Reading a minibinder interface on a DUF3168 protein

A methionine offers its flexible, oily side chain from the strands of the target, a DUF3168 domain-containing protein from Sphingobacterium. The same surface carries isoleucines, leucines, small polar residues and scattered charges.

Target sequence: MRLDPSFELRAGYIGSLANLMYKGVNVPAFDEIRDSGDVSKNYIIISGQTFTEDSLKCGFATDNAISLNIITTFAKGTGTKKTSEEIANMILDRVYPENGETGITINNFHIWKTRLLMNKTLIDETADQRIITKILTFQHNINSIV

The starting minibinder has 81 residues: EDYADLLEKRMKELRKLLKKRNITDPEEIRREINESAQEFYDEMKENGLSDPRELRMFVRLFPDTMFTIIARIYRARFVFR

The two are predicted to dock like this:
Amino acid sequence: MRLDPSFELRAGYIGSLANLMYKGVNVPAFDEIRDSGDVSKNYIIISGQTFTEDSLKCGFATDNAISLNIITTFAKGTGTKKTSEEIANMILDRVYPENGETGITINNFHIWKTRLLMNKTLIDETADQRIITKILTFQHNINSIV
Amino acid sequence: EDYADLLEKRMKELRKLLKKRNITDPEEIRREINESAQEFYDEMKENGLSDPRELRMFVRLFPDTMFTIIARIYRARFVFR
């Protein structure tokens, strides 16, 4: 069976987002939902992935999407969209550097095309917190290394 | 109207529904998310907003994306502050 790139893509994202520092504070990235508790006020979740086979003559190719939720947390009645917007720009610099190619490197596969599919902000409140979530969805065309 | 705007609208409507009805059971939340995802898919097809590649990607991503957001809110609602 030709390889599903999902794990390697997710691992590449976790590696690329390592040591993301916003105003001197680490913004950790996780590949699963975390319980409350010691989670940072600002963090990133890889919230979903899909792929569709798009094999070409000589190899296994896939058309992939991966979605990131940038979660920023504030006291109720406070907060700014700027925090998640600045973190999103730092992510874009790593995923979409100035030369227009992805900065994501993955084992056993090659990413040859990347697009930003969605960049939206949702604002919610709980009993004592305001939560501003920025959603980034990227599309990657990925081939198996032959 | 592009499908990213429709997705955002559906996400907001779903979050309001869950809050209004005080739905906190994770399995009920997942079921409501999946129903909303199906409605989103049907709406995209009816409105002709269907690049098949993009639609397929968003149909799979919507439930997981929404569950991540709702789970954050759900956990905060269970922690007394």

That methionine is target M118. All structures and binding effects here come from computed predictions, and none is measured. Each mutant is made from, and compared with, the best design so far, called the parent. Mutations always belong to the binder, and target residues are labelled as such. The starting design has no reliable pose on the target.

Q: Does predicted binding survive R60S/D64L intact? Both positions lie in helix 3, with no contacts that can be assigned.

A: No, it weakens. Two charges give way to a small polar group and a hydrophobic one, but the pose remains too uncertain to explain the loss. The parent stays.

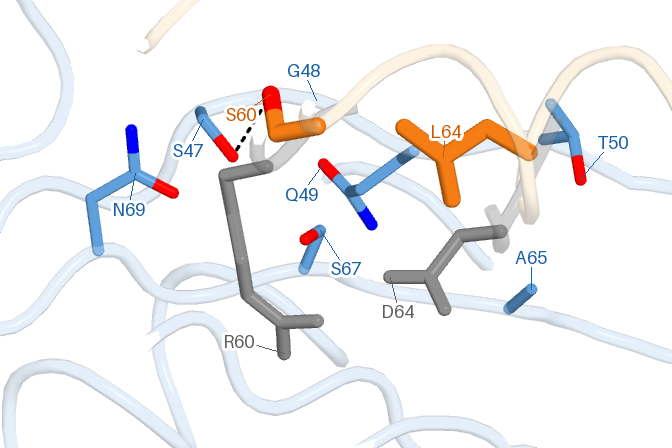
R60S/D64L near target S47, T50 and S67, with the old binder laid onto the new pose, old side chains gray, new ones orange and target residues blue. Here and below, any dashes link polar atoms that lie close in one sampled model; only those that persist from model to model count as bonds in the text.

Q: Is modelled binding enhanced by D5A/I73M? D5 is in helix 1 and I73 in helix 3, and neither has a dependable partner.

A: No, it is diminished. Removing an acid and making a hydrophobic side chain more flexible leaves the placement unresolved, so both mutations are dropped.

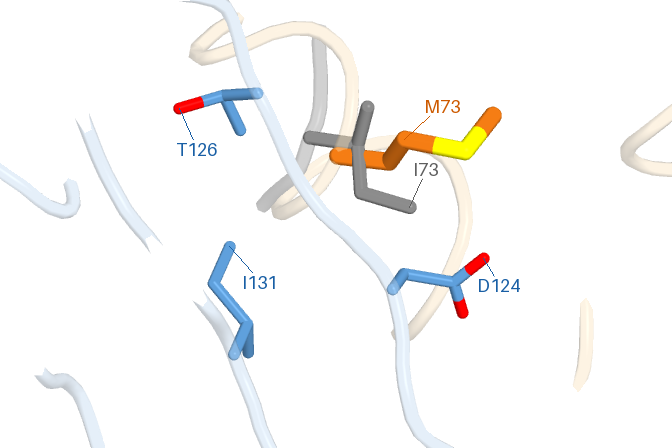
I73M with target D124, T126 and I131.

Q: Hypothetically, would A4F/R60T/L61N make this binder worse or better? It alters one position in helix 1 and two in helix 3, all with unknown contacts.

A: Worse, by prediction. The mutant gains an aromatic ring and trades an arginine and a leucine for small polar residues. No trustworthy pose shows which change matters, and none is kept.

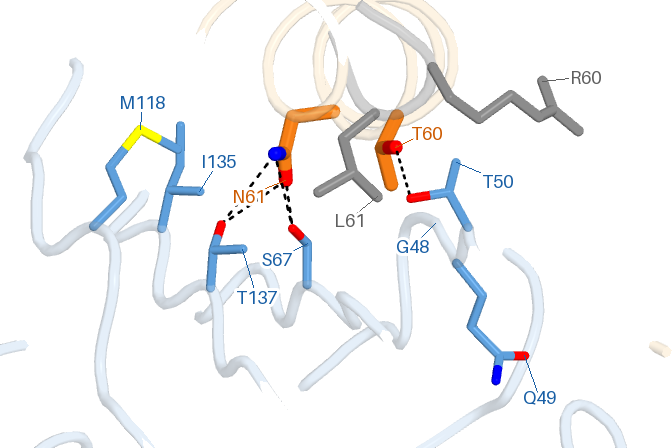
R60T and L61N with target G48, T50, S67 and M118.

Q: True or false: L61Q/I73L is predicted to bind less tightly than the parent? Neither of these helix 3 positions has an established contact.

A: True. A polar amide replaces leucine at 61 and the side-chain branch moves at 73, again without a settled pose to interpret. The starting design remains the parent.

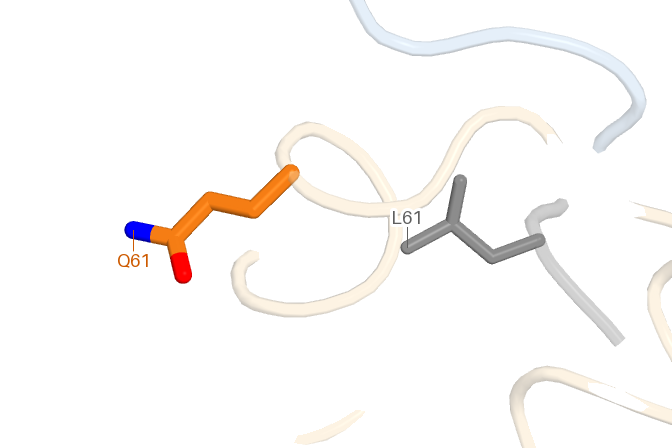
L61Q, with the old binder laid onto the new pose and no target residue close enough to draw.

Q: Which tag fits E1M/R60G/T68V: better, worse or tie? E1 begins the chain, while R60 and T68 lie in helix 3, all without assignable contacts.

A: Better in predicted binding, and this becomes the parent. A credible pose appears, with V68 resting against target I33, I45, S47 and N69. G60 grazes target T50, and M1 has no stable partner. Valine resembles threonine with a methyl in place of the hydroxyl, which plausibly suits the isoleucines, though losing the bulky arginine may also help.

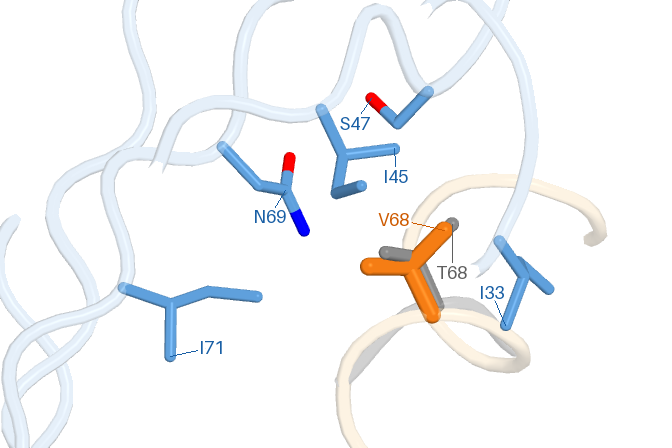
T68V with target I33, I45, S47 and N69.

Q: Does predicted binding survive P52Q/M57R intact? In helix 3, P52 makes no lasting contact, while M57 lies against target D63, A65 and Q139.

A: Yes, and it improves, so both are kept. R57 forms a salt bridge with target D63 and still meets target A65, while binder I69 picks up target T133. The new charge pair may outweigh repulsion from nearby target R115. Q52 stays free of the target, but replacing proline could affect the helix, so the credit cannot be divided.

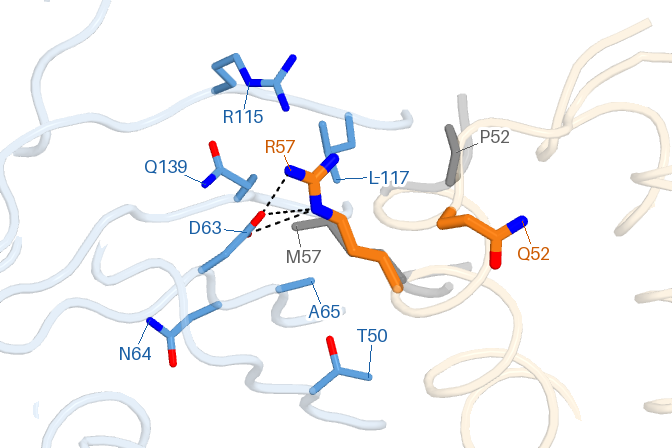
P52Q/M57R with target D63, A65, R115 and Q139.

Q: Is computed binding enhanced by D5E/M11Q? In helix 1, D5 forms a salt bridge with target K120, and M11 brushes target L122.

A: No, it is essentially unaltered, and the parent stays. Q11 hydrogen-bonds to target D124, but E5 loses the salt bridge despite keeping its charge. Binder R53 also loses its bridge to target D63, and packing shifts elsewhere. The gains and losses may cancel.

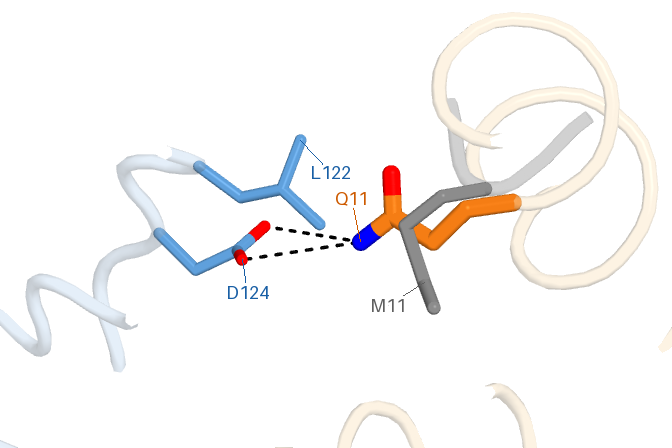
M11Q with target L122 and D124.

Q: Would T65I be expected to make binding worse or better? T65, in helix 3, sits against target I135.

A: Better, and it is carried forward. I65 keeps that contact, adds packing against target S67 and makes a backbone hydrogen bond with target N69. Binder F58 now reaches target M118 and binder D64 meets target G48, although binder Y3 and I69 lose contacts. This lone mutation earns the credit, probably because a larger nonpolar side chain fills the space beside target I135 more fully.

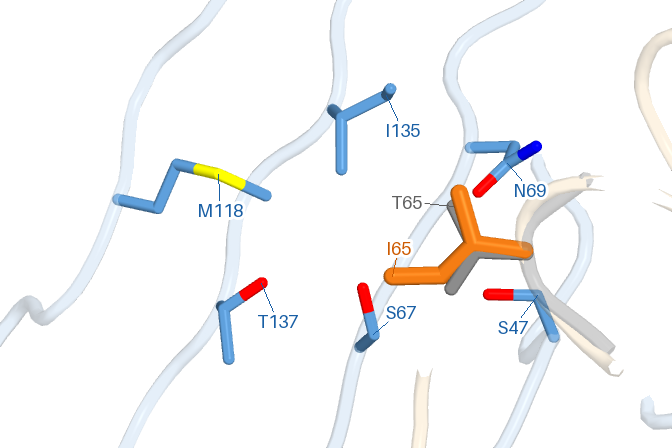
T65I with target S67, N69 and I135.

Q: True or false: R15N/I65T binds less tightly than the parent in the model? R15, in helix 1, touches target D124 and forms a salt bridge with it, while I65 lies against target S67 and I135.

A: True, so the parent stays. N15 only skims target D124. T65 keeps target I135 and hydrogen-bonds to target S47, but gives up target S67 and N69. Undoing the previous gain probably contributes, and the lost salt bridge may add to the cost.

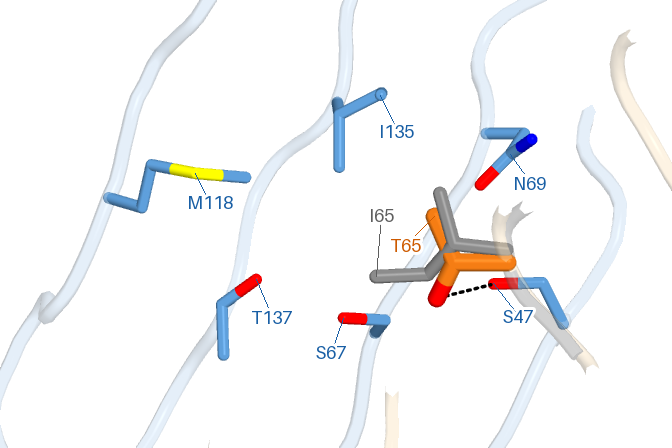
I65T with target S47, S67 and I135.

Q: Is D64Y/I73V tagged better, worse or tie? In helix 3, D64 rests against target G48 and I73 against target D124.

A: Worse in predicted binding, and it is set aside. Both new side chains keep the same partners, while binder A4 loses target K120. The contacts explain little, though the bulky tyrosine finds no additional partner to repay its size.

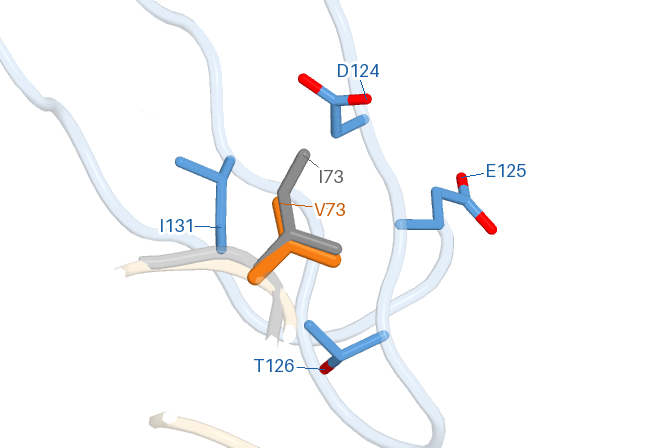
I73V with target D124, T126 and I131.

Q: Does modelled binding survive I65H intact? The parent's isoleucine fits against target S67 and I135, with a backbone hydrogen bond to target N69.

A: No, it weakens greatly, and isoleucine stays. H65 still meets target S67 and I135 and even hydrogen-bonds to the serine, but the backbone bond disappears and contacts shift elsewhere. A flat, polar ring probably fits poorly in a space that suits an aliphatic side chain.

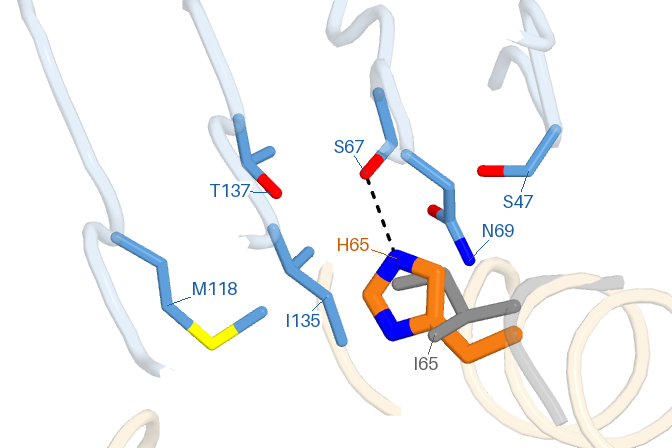
I65H with target S67, N69 and I135.

Q: Is predicted binding enhanced by R56D/F58W? In helix 3, R56 just reaches target T52, while F58 covers target L117, M118 and T137.

A: Yes, enhanced, and this is the new parent. W58 covers the same residues, and D56 has no stable contact. In helix 1, M11 gains target I135, while R15 gains target L122 and a hydrogen bond to the backbone of target I123. Some other packing is lost. The broader ring may cover the methionine patch better, but the charge reversal at 56 could also contribute.

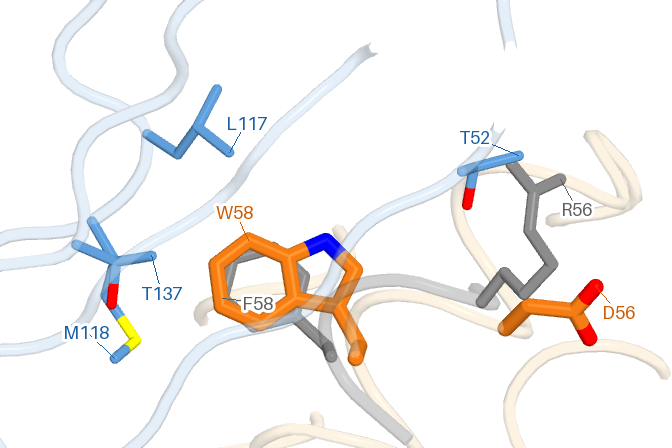
R56D/F58W with target T52, L117, M118 and T137.

Q: Hypothetically, would I65S make binding worse or better? I65 still sits against target S67 and I135.

A: Far worse, by prediction, so the parent stays. S65 keeps the backbone hydrogen bond with target N69 and adds a hydrogen bond to target S47, but loses the isoleucine's packing. Serine, threonine and histidine can all offer hydrogen bonds here, yet each fares worse, suggesting that well-shaped nonpolar bulk matters more.

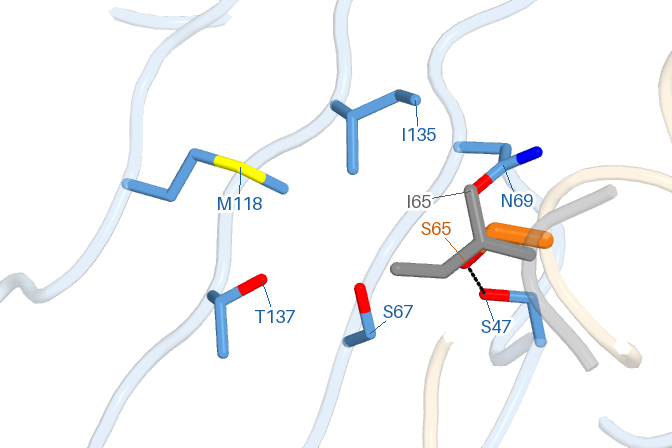
I65S with target S47, S67, N69 and I135.

Q: True or false: K12N/V79N is expected to bind less tightly than the parent? K12, in helix 1, leans on target L122, while V79, in the closing loop, has no regular partner.

A: False; it is predicted to bind more tightly, and both mutations are kept. N12 only grazes target L122, and N79 remains unengaged. Binder I69 gains target L122, while binder R15 loses its packing against target D124. These small shifts do not clearly explain the improvement.

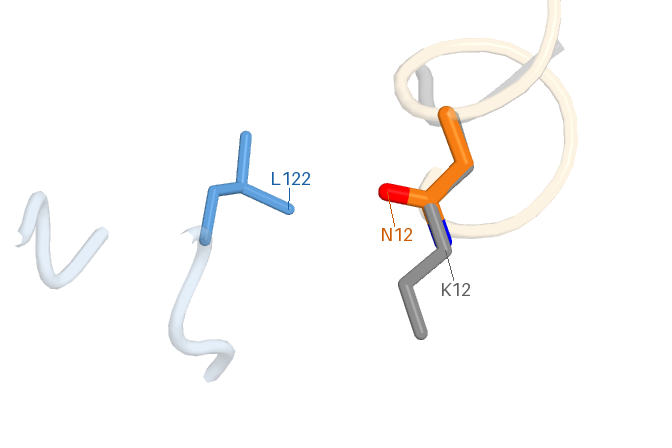
K12N with target L122.

Q: Which tag fits K19R/R53H: better, worse or tie? K19, in helix 1, has no lasting contact, while R53, in helix 3, touches target T52 and forms salt bridges with target D54 and D63.

A: A predicted tie, and the parent stays. R19 finds no partner, and H53 keeps target T52 but loses the bridges. These may contribute little overall, as is common when water competes for charged groups.

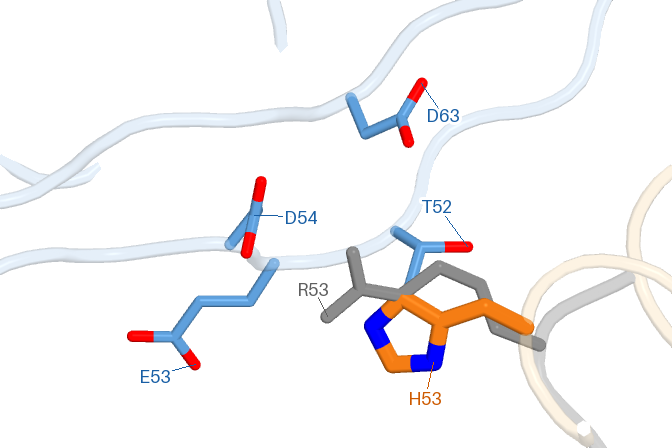
R53H with target T52, D54 and D63.

Q: Does computed binding survive L61I intact? L61, in helix 3, lies across target G48, Q49 and T50.

A: Yes, about intact, though leucine is retained. I61 keeps target G48 and T50 and exchanges target Q49 for S67. This stretch apparently accepts either shape of a similarly sized hydrophobic side chain.

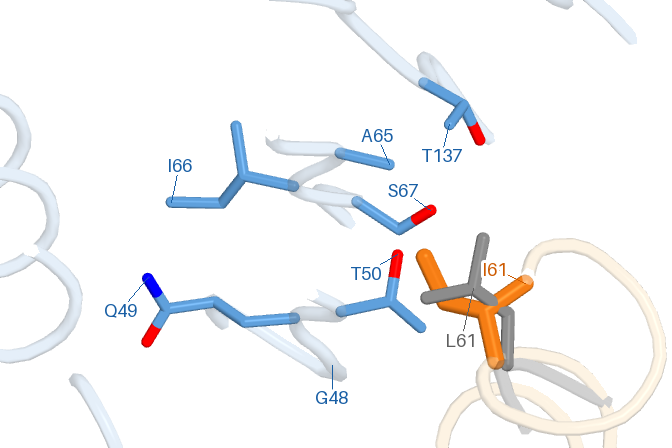
L61I with target G48, Q49, T50 and S67.

Q: Is modelled binding enhanced by I73V/R81N? I73 touches target D124, and R81, at the chain's end, has no stable contact.

A: No, it is essentially unaltered, and neither mutation is kept. V73 still meets target D124, and N81 stays free. Binder I69 loses target L122, and binder R75 loses its salt bridge to target D128. Tolerance of I73V here points toward D64Y as the cause of the earlier D64Y/I73V loss, although the parent and the accompanying mutation differ.

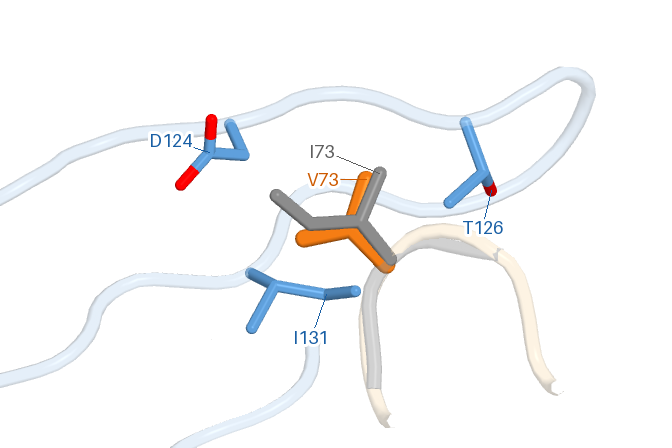
I73V with target D124, T126 and I131.

Q: Would F80L be expected to make binding worse or better? F80 sits in the closing loop without a persistent target contact.

A: Neither better nor worse, so the parent stays. L80 is equally unengaged, which probably explains why removing the ring matters so little.

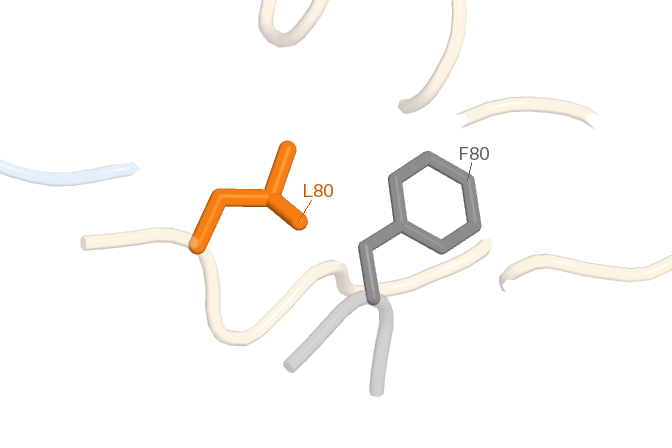
F80L, with the old binder laid onto the new pose and no target residue close enough to draw.

The best design overall carries E1M/K12N/P52Q/R56D/M57R/F58W/R60G/T65I/T68V/V79N. It is predicted to bind far better than the start, with a confidently modelled interface.

Final sequence: MDYADLLEKRMNELRKLLKKRNITDPEEIRREINESAQEFYDEMKENGLSDQRELDRWVGLFPDIMFVIIARIYRARFNFR

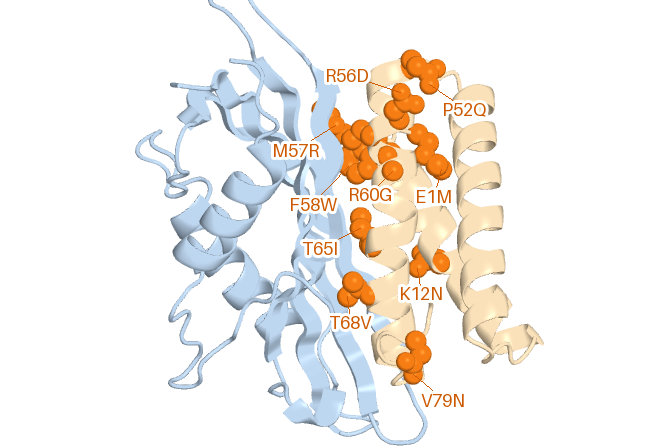
The whole final complex, with the target pale blue, the binder pale orange and side chains that differ from the start as orange spheres.

For this target, the predictions favor a helix that lays nonpolar side chains across the strands. The clearest preference is isoleucine at binder position 65, against target S67 and I135. Valine at 68 beside target I33 and I45, and tryptophan at 58 over target L117 and M118, also belong to favored designs, though neither is tested alone. Position 61 accepts leucine or isoleucine. Helix 1 adds A4 and L7 against target M118, and M11 against target L122 and I135.

Around this core, the favored design pairs opposite charges: binder R57 with target D63, binder R15 with target D124, and binder D5 and E8 with target K120. Binder R72 hydrogen-bonds to target T73 and Q129, and binder R77 pairs with target D35, but neither is varied. The bridges from binder R53 and R75 appear more dispensable.

The predictions argue most strongly against small or polar side chains at 65, even when they add a hydrogen bond. More tentatively, they discourage large hydrophobic residues at 64 and polar amides at 61, which appear only alongside other mutations and mostly without a reliable pose.